The target is large ribosomal subunit protein uL29 from Methylococcus capsulatus.
Target sequence: MMKASELRAKQVEELKSTLMDLHREAFSLRMQKATGQLSHFHRIRAVRRDIARVNMVLAEKGGKV
Starting antibody Fv, heavy chain (HC) then light chain (LC), each numbered sequentially: VH: EVQLVQSGAEVKKPGESLKISCKGSGYNFIFYAIGWVRQMPGKGLEWMGVIYPLDSVIRYSPSFQGQVTISADKSISTAYLQWSSLKASDTAMYYCARIQVYVVGDDDSYAMDVWGKGTTVTVSS VL: QSVLTQPPSASGTPGQRVTISCSGSSSNIDYDIGYWYQQLPGTAPKLFIYRNDQRPSGVPDRFSGSKSGTSASLAISGLRSEDEADYYCAATDDSGFTTVFGTGTKVTVL

Co-folded model of the target and the binder:
Amino acid sequence: MMKASELRAKQVEELKSTLMDLHREAFSLRMQKATGQLSHFHRIRAVRRDIARVNMVLAEKGGKV
Amino acid sequence: EVQLVQSGAEVKKPGESLKISCKGSGYNFIFYAIGWVRQMPGKGLEWMGVIYPLDSVIRYSPSFQGQVTISADKSISTAYLQWSSLKASDTAMYYCARIQVYVVGDDDSYAMDVWGKGTTVTVSS
Amino acid sequence: QSVLTQPPSASGTPGQRVTISCSGSSSNIDYDIGYWYQQLPGTAPKLFIYRNDQRPSGVPDRFSGSKSGTSASLAISGLRSEDEADYYCAATDDSGFTTVFGTGTKVTVL
Repeated sequence: MMKASELRAKQVEELKSTLMDLHREAFSLRMQKATGQLSHFHRIRAVRRDIARVNMVLAEKGGKV
Repeated sequence: EVQLVQSGAEVKKPGESLKISCKGSGYNFIFYAIGWVRQMPGKGLEWMGVIYPLDSVIRYSPSFQGQVTISADKSISTAYLQWSSLKASDTAMYYCARIQVYVVGDDDSYAMDVWGKGTTVTVSS
Repeated sequence: QSVLTQPPSASGTPGQRVTISCSGSSSNIDYDIGYWYQQLPGTAPKLFIYRNDQRPSGVPDRFSGSKSGTSASLAISGLRSEDEADYYCAATDDSGFTTVFGTGTKVTVL
């Protein structure tokens, strides 16, 4: 789980790259759930929370998402 | 504002190729799936297929598999629908739509929340 | 091709309540029914109901959805002339990556 303080120390470009990786993971989990292959459902919530935190920090820095 | 801007109307002859476009703006295009929907004159909505641009994952309706090609160019936030050889029966309105994820409790819902205005394709001799 | 059946038409006078049914076939039992789109004449469809009974921002609360078993229903209370449109139900698979549309219902305001 990513902390806001750690994200605020990152550059906008680094945050955008992190956001892309989180969205790739979220989509993979979505497909695994839909096919009955997902065993750790808490990861879906954790990734969503991390996406929300990265977006919040990007907005604070004036970054476009 | 979130928009999907579709390319202009097309008048074609049978056998010609065609590629129509759907450009997203006002949101991060690559994080949302884009669906394609056909509506033949005076008829209902038909789901054709979908693309998730970030990972280039594509799925077609069985009725359209092998009949069209769906693609996207992430660098310009644009999805495409393409025919290699048009038929008169391809005459229709073609919509693109963004698929939104709604989180409701522990379950997700997926719906086409933003639609383009459509591209009219007319194929006639 | 559609696997969701709707009546071809429905009508009412201003102020009446109109309901539209949507039933799935047994061939698509794994799809979640409960999505509705409005299409005004000459325009693109617009999302009106998702997840059985949820309205996106900007959709009037006189539009309500419900689900019972493998069937869904859209109700329009206080019918207005601007509600004259085609209404399509839809269903999606669990990933939301596949959608099926209903046959469509033309609502006429008398």
Nobody has measured binding here; every structure and every effect described below is computed by a structure prediction model.

Problem: What does LC F97L, in CDR-L3, do to the starting design?
Solution: The variant ranks better and becomes the working design. Phe97 lies against target Phe27; Leu97 keeps that contact and adds target Met31. A plausible reason is that a flexible, apolar leucine suits these two greasy neighbors better than a rigid ring.

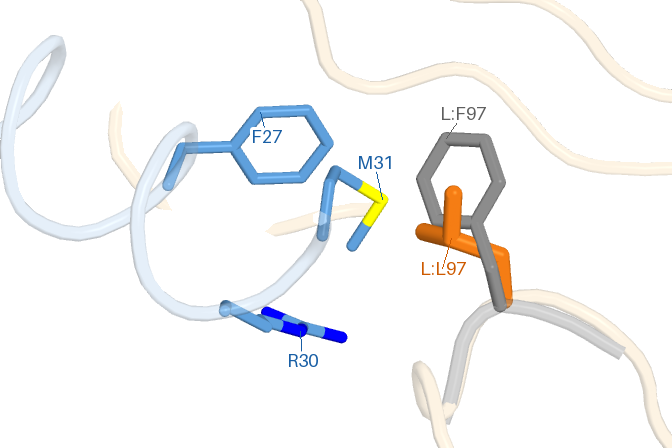
LC F97L, with the old side chain in gray, the new one in orange and target Phe27, Arg30 and Met31 in blue. Dashes in these pictures mark polar contacts in a single prediction; the text follows the consensus of the predictions, so the two can differ.

Problem: What follows from combining HC F31S (CDR-H1), L54F (CDR-H2), V101T and D107Q (both CDR-H3)?
Solution: The complex is predicted to be strongly destabilized, so the changes are dropped. The model settles on no reliable placement, leaving no new contacts to read. Before, Phe31 covers target Leu19, Met20 and His23, Leu54 covers Met20, His23 and Arg24, and Asp107 pairs with Lys33. Small, polar Ser31 probably gives up apolar cover, but the four changes cannot be separated.

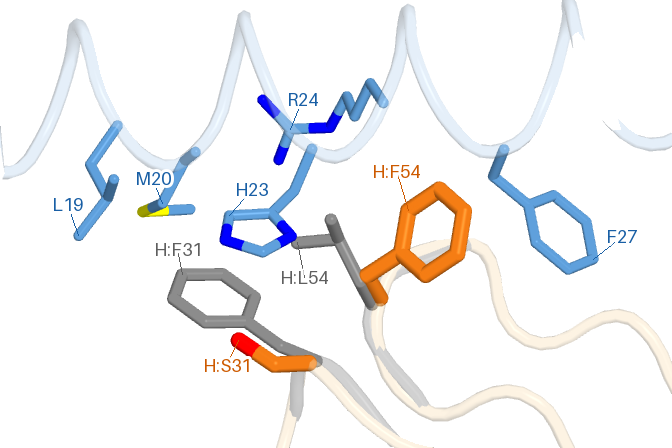
HC F31S and L54F laid onto the earlier pose, near target Leu19, Met20, His23, Arg24 and Phe27.

Problem: Can HC F31L (CDR-H1), D55W (CDR-H2), D107Q and Y110W (both CDR-H3) work together?
Solution: This variant ranks far worse, and the working design stands. Again the model finds no trustworthy pose. Two acids disappear at once: Asp55, which pairs with target Arg24, and Asp107, which pairs with target Lys33. Losing both negative charges beside a basic surface may hurt, though nothing here isolates any one change.

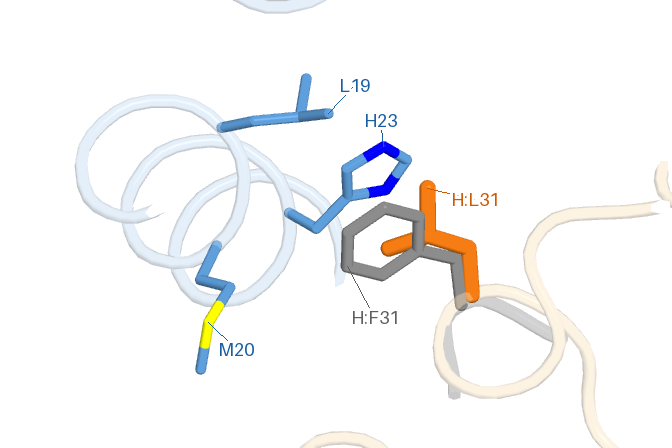
HC F31L laid onto the earlier pose, near target Leu19, Met20 and His23.

Problem: How does the working design take HC Y52R (CDR-H2), D106E and D107E (both CDR-H3), plus LC D94Y (CDR-L3)?
Solution: Predicted affinity decreases sharply, and all four changes are discarded. No dependable pose emerges. In the working design Tyr52 lies against target Phe27, Asp107 pairs with Lys33, and LC Asp94 sits on Ala34. Arg52 is a likely problem, since it replaces an aromatic ring with positive charge on an already basic surface; the grouping leaves that unproven.

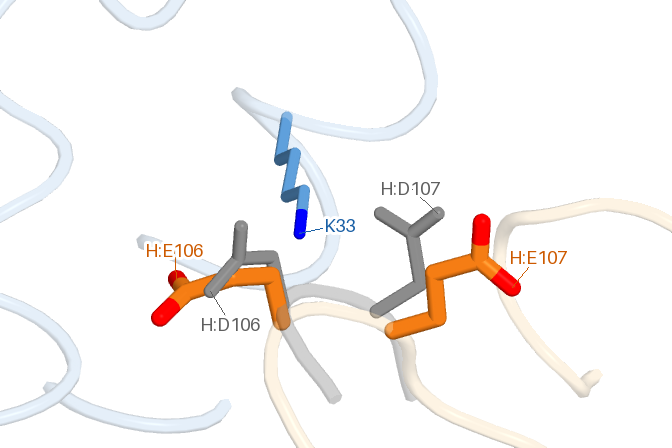
HC D106E and D107E laid onto the earlier pose, near target Lys33.

Problem: What happens with HC L54N (CDR-H2), V101I, D106E and Y110R (all CDR-H3)?
Solution: The variant ranks far worse and goes no further; its pose is too uncertain to interpret. Leu54 had covered target Met20, His23 and Arg24, while Tyr110 had rested on Arg30. Arg110 would set like charge against Arg30, a reasonable suspect, but not one tested alone.

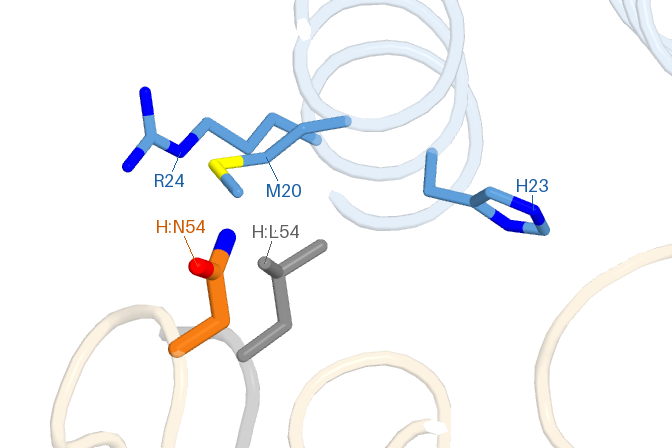
HC L54N, near target Met20, His23 and Arg24.

Problem: What is the effect of HC Y27M (CDR-H1), D55V (CDR-H2), V101E and V103P (both CDR-H3)?
Solution: The set is predicted to stabilize the complex, and all four changes enter the working design. Val55 gives up the Asp55 salt bridge to target Arg24 and lies on Phe27 instead. Glu101 now pairs with Arg48, and Pro103 rests on that same arginine. Asp108 gains a salt bridge to Lys33 as Asp107 loses its own, and Asp106 reaches Phe41. Residue 27 has no steady contact either way. The new acid facing Arg48 probably helps, but credit belongs to the set.

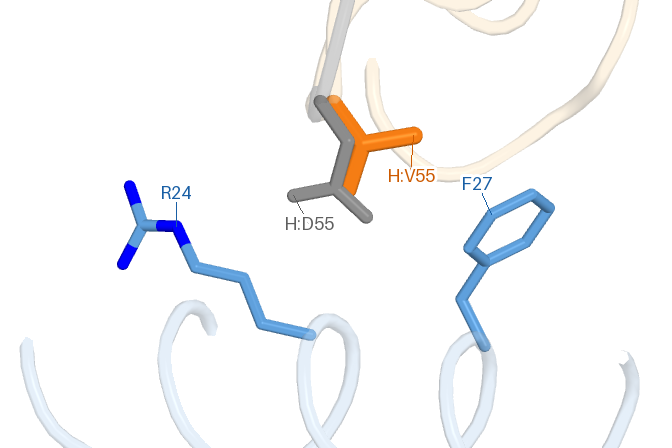
HC D55V, near target Arg24 and Phe27.

Problem: Now add HC F31L and A33E (both CDR-H1), V104G (CDR-H3) and LC D94S (CDR-L3). What changes?
Solution: Predicted affinity increases, and these four also join the working design. Leu31 keeps target Leu19, Met20 and His23 but releases Val65. Ala33 had no steady partner; Glu33 forms a salt bridge with Arg30, a sensible match of opposite charges. LC Ser94 stays on Ala34 and adds a side-chain hydrogen bond to its backbone. Ile30 now meets Met20, and Val55 also meets Arg24, while Asp106 loses Phe41 and Arg45. Position 104 makes no steady contact. The gain is shared.

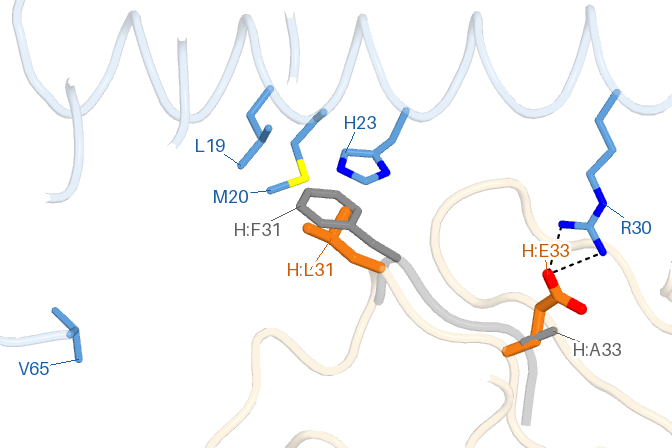
HC F31L and A33E, near target Leu19, Met20, His23, Arg30 and Val65.

Problem: Does the working design tolerate HC L31V (CDR-H1), G105R and D108G (both CDR-H3), with LC L97S (CDR-L3)?
Solution: It ranks far worse, with no reliable pose, and nothing is kept. Asp108 had bridged target Lys33 and Arg48, and LC Leu97 had covered Phe27 and Met31. Removing an acid and adding an arginine near Lys33 shifts charge the wrong way for a basic surface, which may explain much of the loss; the changes remain entangled.

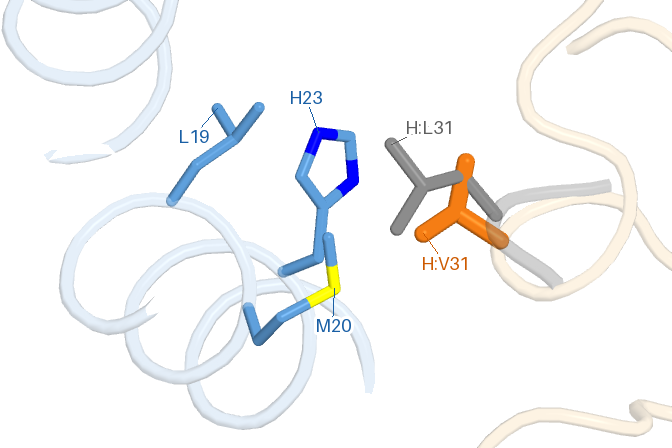
HC L31V laid onto the earlier pose, near target Leu19, Met20 and His23.

Problem: What does HC Y110W, in CDR-H3, do by itself?
Solution: The ranking hardly moves, so Tyr110 stays. Both side chains rest on target Arg30, and either aromatic ring seems able to fill this role.

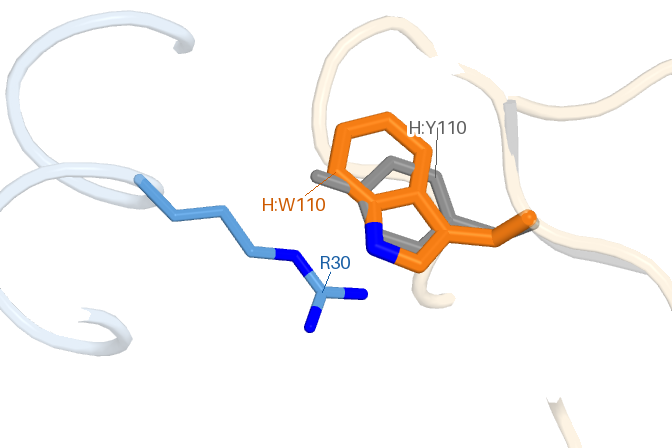
HC Y110W, near target Arg30.

Problem: What does HC L31I, in CDR-H1, do by itself?
Solution: Predicted affinity is essentially unchanged, and Leu31 remains. Ile31 still covers target Met20 and His23 but loses Leu19. The two side chains are equally apolar and similar in size, which probably accounts for the small effect.

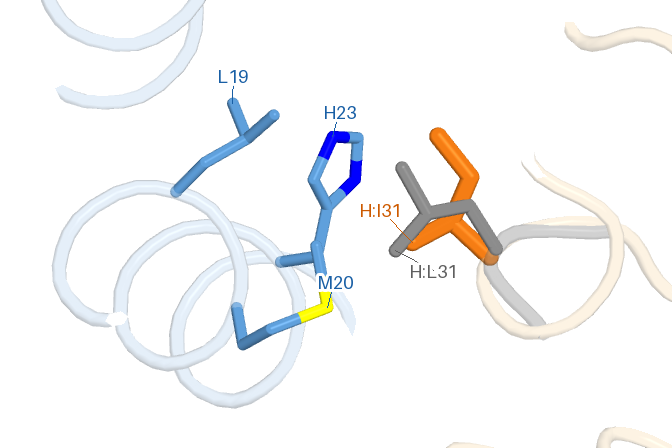
HC L31I, near target Leu19, Met20 and His23.

Problem: How do HC G105A and D106N (CDR-H3) combine with LC S95N and L97V (CDR-L3)?
Solution: Together they are predicted to destabilize the complex, and the working design is unchanged. LC Val97 keeps target Met31 but loses Phe27, perhaps because it is shorter than leucine. LC Asn95 keeps its backbone hydrogen bond to Arg30 and adds Ala34. HC Asn106 gains a backbone hydrogen bond to Lys33, and HC Asn28 meets Val65. Against that, HC Asp108 loses Lys33 and LC Ser94 loses its hydrogen bond to Ala34. No single change can be blamed.

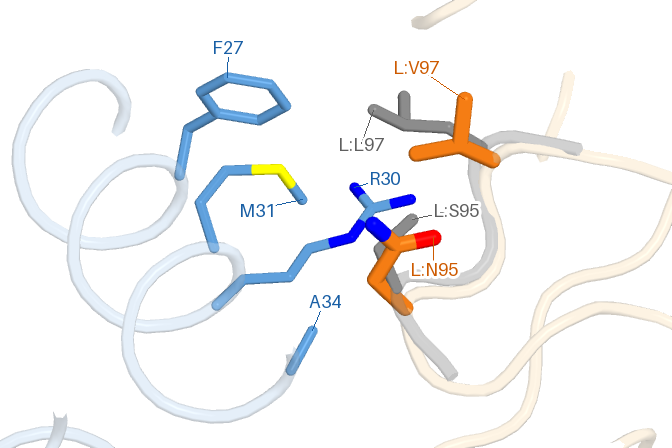
LC S95N and L97V, near target Phe27, Arg30, Met31 and Ala34.

Problem: What about HC L31I (CDR-H1), D108E and Y110W (both CDR-H3), with LC S95D (CDR-L3)?
Solution: This variant ranks worse and is set aside. Yet Glu108 keeps both salt bridges, to target Lys33 and Arg48, Trp110 stays on Arg30, and LC Asp95 keeps its backbone hydrogen bond to Arg30. The visible losses are Ile31's contact with Leu19 and LC Ser94's hydrogen bond to Ala34. L31I and Y110W are each neutral alone, so suspicion falls on D108E, S95D or the combination; the contacts do not settle which.

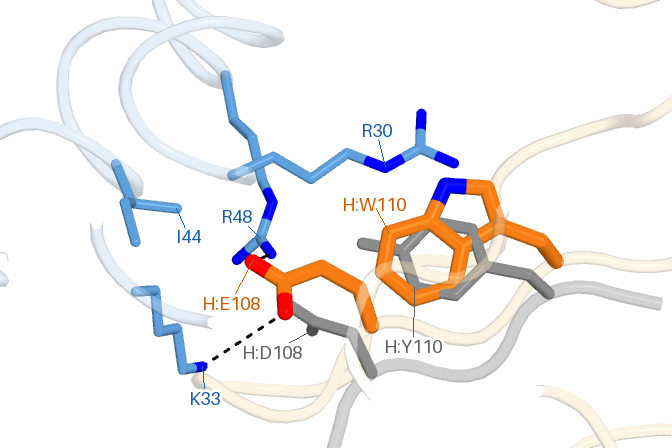
HC D108E and Y110W, near target Arg30, Lys33, Ile44 and Arg48.

Problem: What do HC I30L (CDR-H1), D108S and Y110F (both CDR-H3), and LC S94Y (CDR-L3) do together?
Solution: Predicted affinity decreases, and the changes are not kept. Ser108 has only a hydrogen bond to target Arg48 where Asp108 had salt bridges to Lys33 and Arg48; its lack of charge is a likely cost, though Asp107 picks up Lys33. LC Tyr94 loses Ala34 altogether. Leu30 and Phe110 retain their contacts with Met20 and Arg30. The share due to each change is unknown.

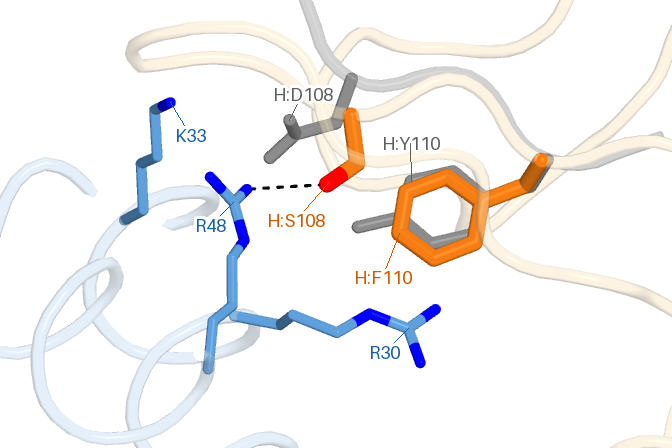
HC D108S and Y110F, near target Arg30, Lys33 and Arg48.

Problem: What does LC S94T, in CDR-L3, do alone?
Solution: Nothing notable: the variant ranks level with the working design, which keeps Ser94. Thr94 also hydrogen-bonds to the backbone of target Ala34 and rests on it, as expected from another small hydroxyl side chain.

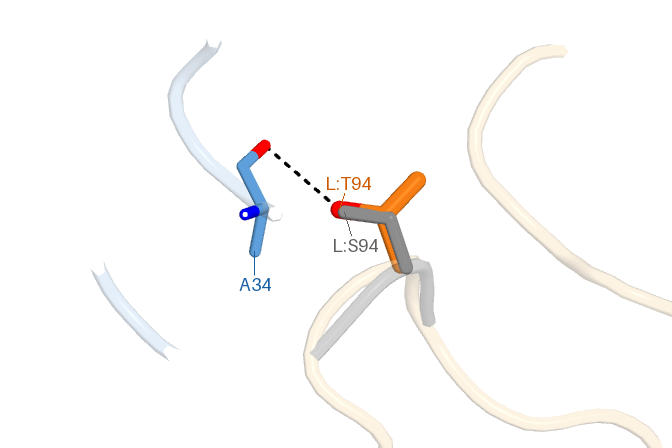
LC S94T, near target Ala34.

Problem: What if HC V55D, in CDR-H2, puts the original aspartate back?
Solution: The complex is predicted to be strongly destabilized, and Val55 stays. The whole pose shifts: Asp55 pairs with target Arg48 and touches Ala52, abandoning Arg24 and Phe27, and LC Ser94 loses its hydrogen bond to Ala34. This change stands alone, so the effect is its own. Probably a charged side chain is a poor substitute for an apolar one beside Phe27.

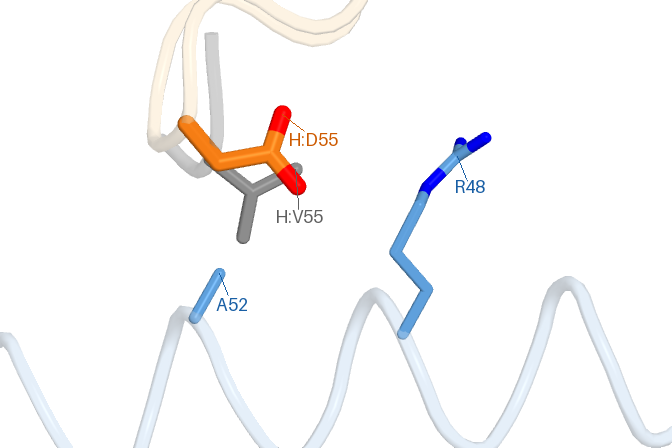
HC V55D, with the old binder laid onto the new pose, near target Arg48 and Ala52.

Problem: Can HC L31F (CDR-H1), P103F and Y110S (both CDR-H3), and LC S95N (CDR-L3) be combined?
Solution: The combination ranks far worse and is rejected. Phe31 and Phe103 reproduce the contacts of the residues they replace. Ser110, however, loses target Arg30, plausibly because it is small and has no ring, and LC Asn95 loses its backbone hydrogen bond to Arg30. New salt bridges from Glu101 to Arg30 and Asp106 to Arg45 do not compensate. The blame cannot be divided.

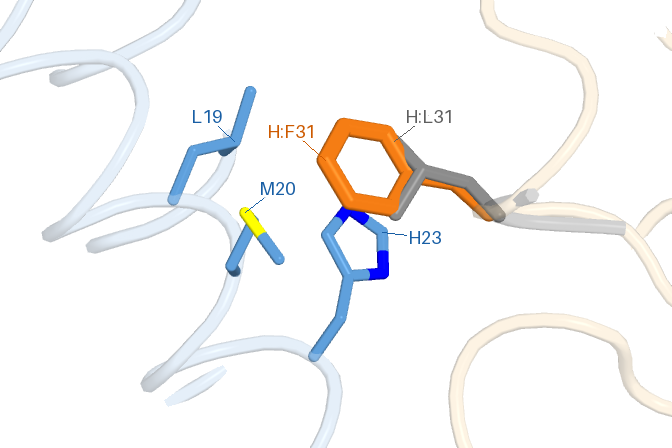
HC L31F, near target Leu19, Met20 and His23.

Problem: What does HC N28G, in CDR-H1, do alone?
Solution: Predicted affinity stays about the same, and Asn28 is retained. Asn28 only grazes target Met20, and Gly28 only grazes Val65, so there is little contact to lose.

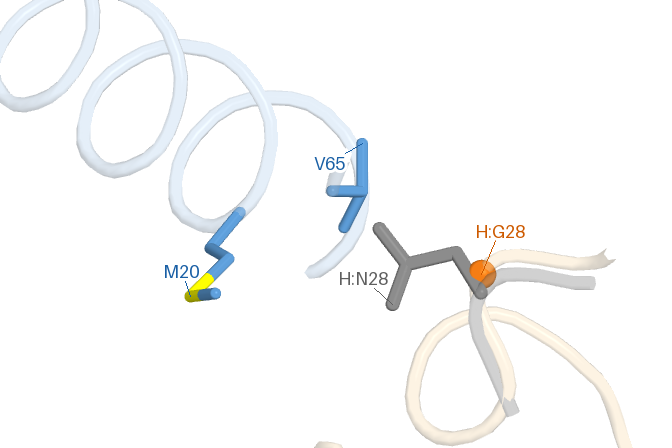
HC N28G, near target Met20 and Val65.

The best design overall is therefore the working design carrying LC F97L and D94S with HC Y27M, F31L, A33E, D55V, V101E, V103P and V104G. It ranks far better than the start.
Final design: VH: EVQLVQSGAEVKKPGESLKISCKGSGMNFILYEIGWVRQMPGKGLEWMGVIYPLVSVIRYSPSFQGQVTISADKSISTAYLQWSSLKASDTAMYYCARIQEYPGGDDDSYAMDVWGKGTTVTVSS VL: QSVLTQPPSASGTPGQRVTISCSGSSSNIDYDIGYWYQQLPGTAPKLFIYRNDQRPSGVPDRFSGSKSGTSASLAISGLRSEDEADYYCAATDSSGLTTVFGTGTKVTVL

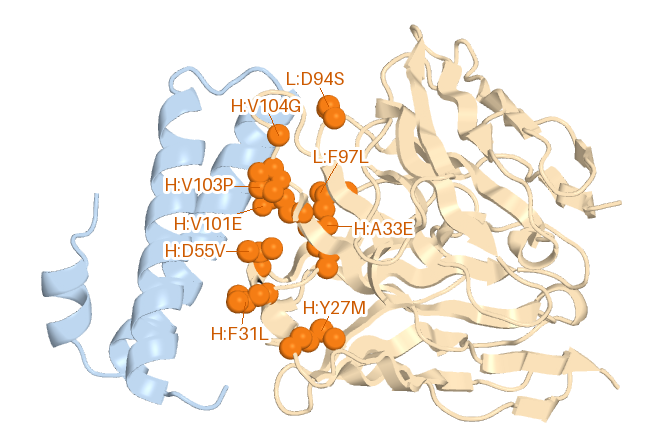
The whole final complex, target in pale blue and binder in pale orange, with the side chains that differ from the start as orange spheres.

For this target, the predictions favor apolar side chains over the greasy patch and acids facing its basic residues. At HC 31, leucine or isoleucine serves target Met20 and His23 about equally well. HC Val55 matters most clearly: aspartate there is strongly unfavorable on its own. HC Leu54 and Tyr52 complete this patch, and their replacements appear only in failed groups. LC 97 favors leucine over phenylalanine; valine and serine there also appear only in losing groups.

Around target Arg30, Lys33 and Arg48, HC Glu33, Glu101 and Asp108 supply negative charge. Losing the acid at 108 looks risky, though never tested alone. HC 110 wants an aromatic ring, tyrosine or tryptophan, on Arg30. LC 94 suits serine or threonine beside Ala34, and LC Ser95 contributes a backbone hydrogen bond to Arg30. Best avoided, with the doubt that grouped changes leave, are added arginines facing this basic surface and polar replacements in the greasy patch.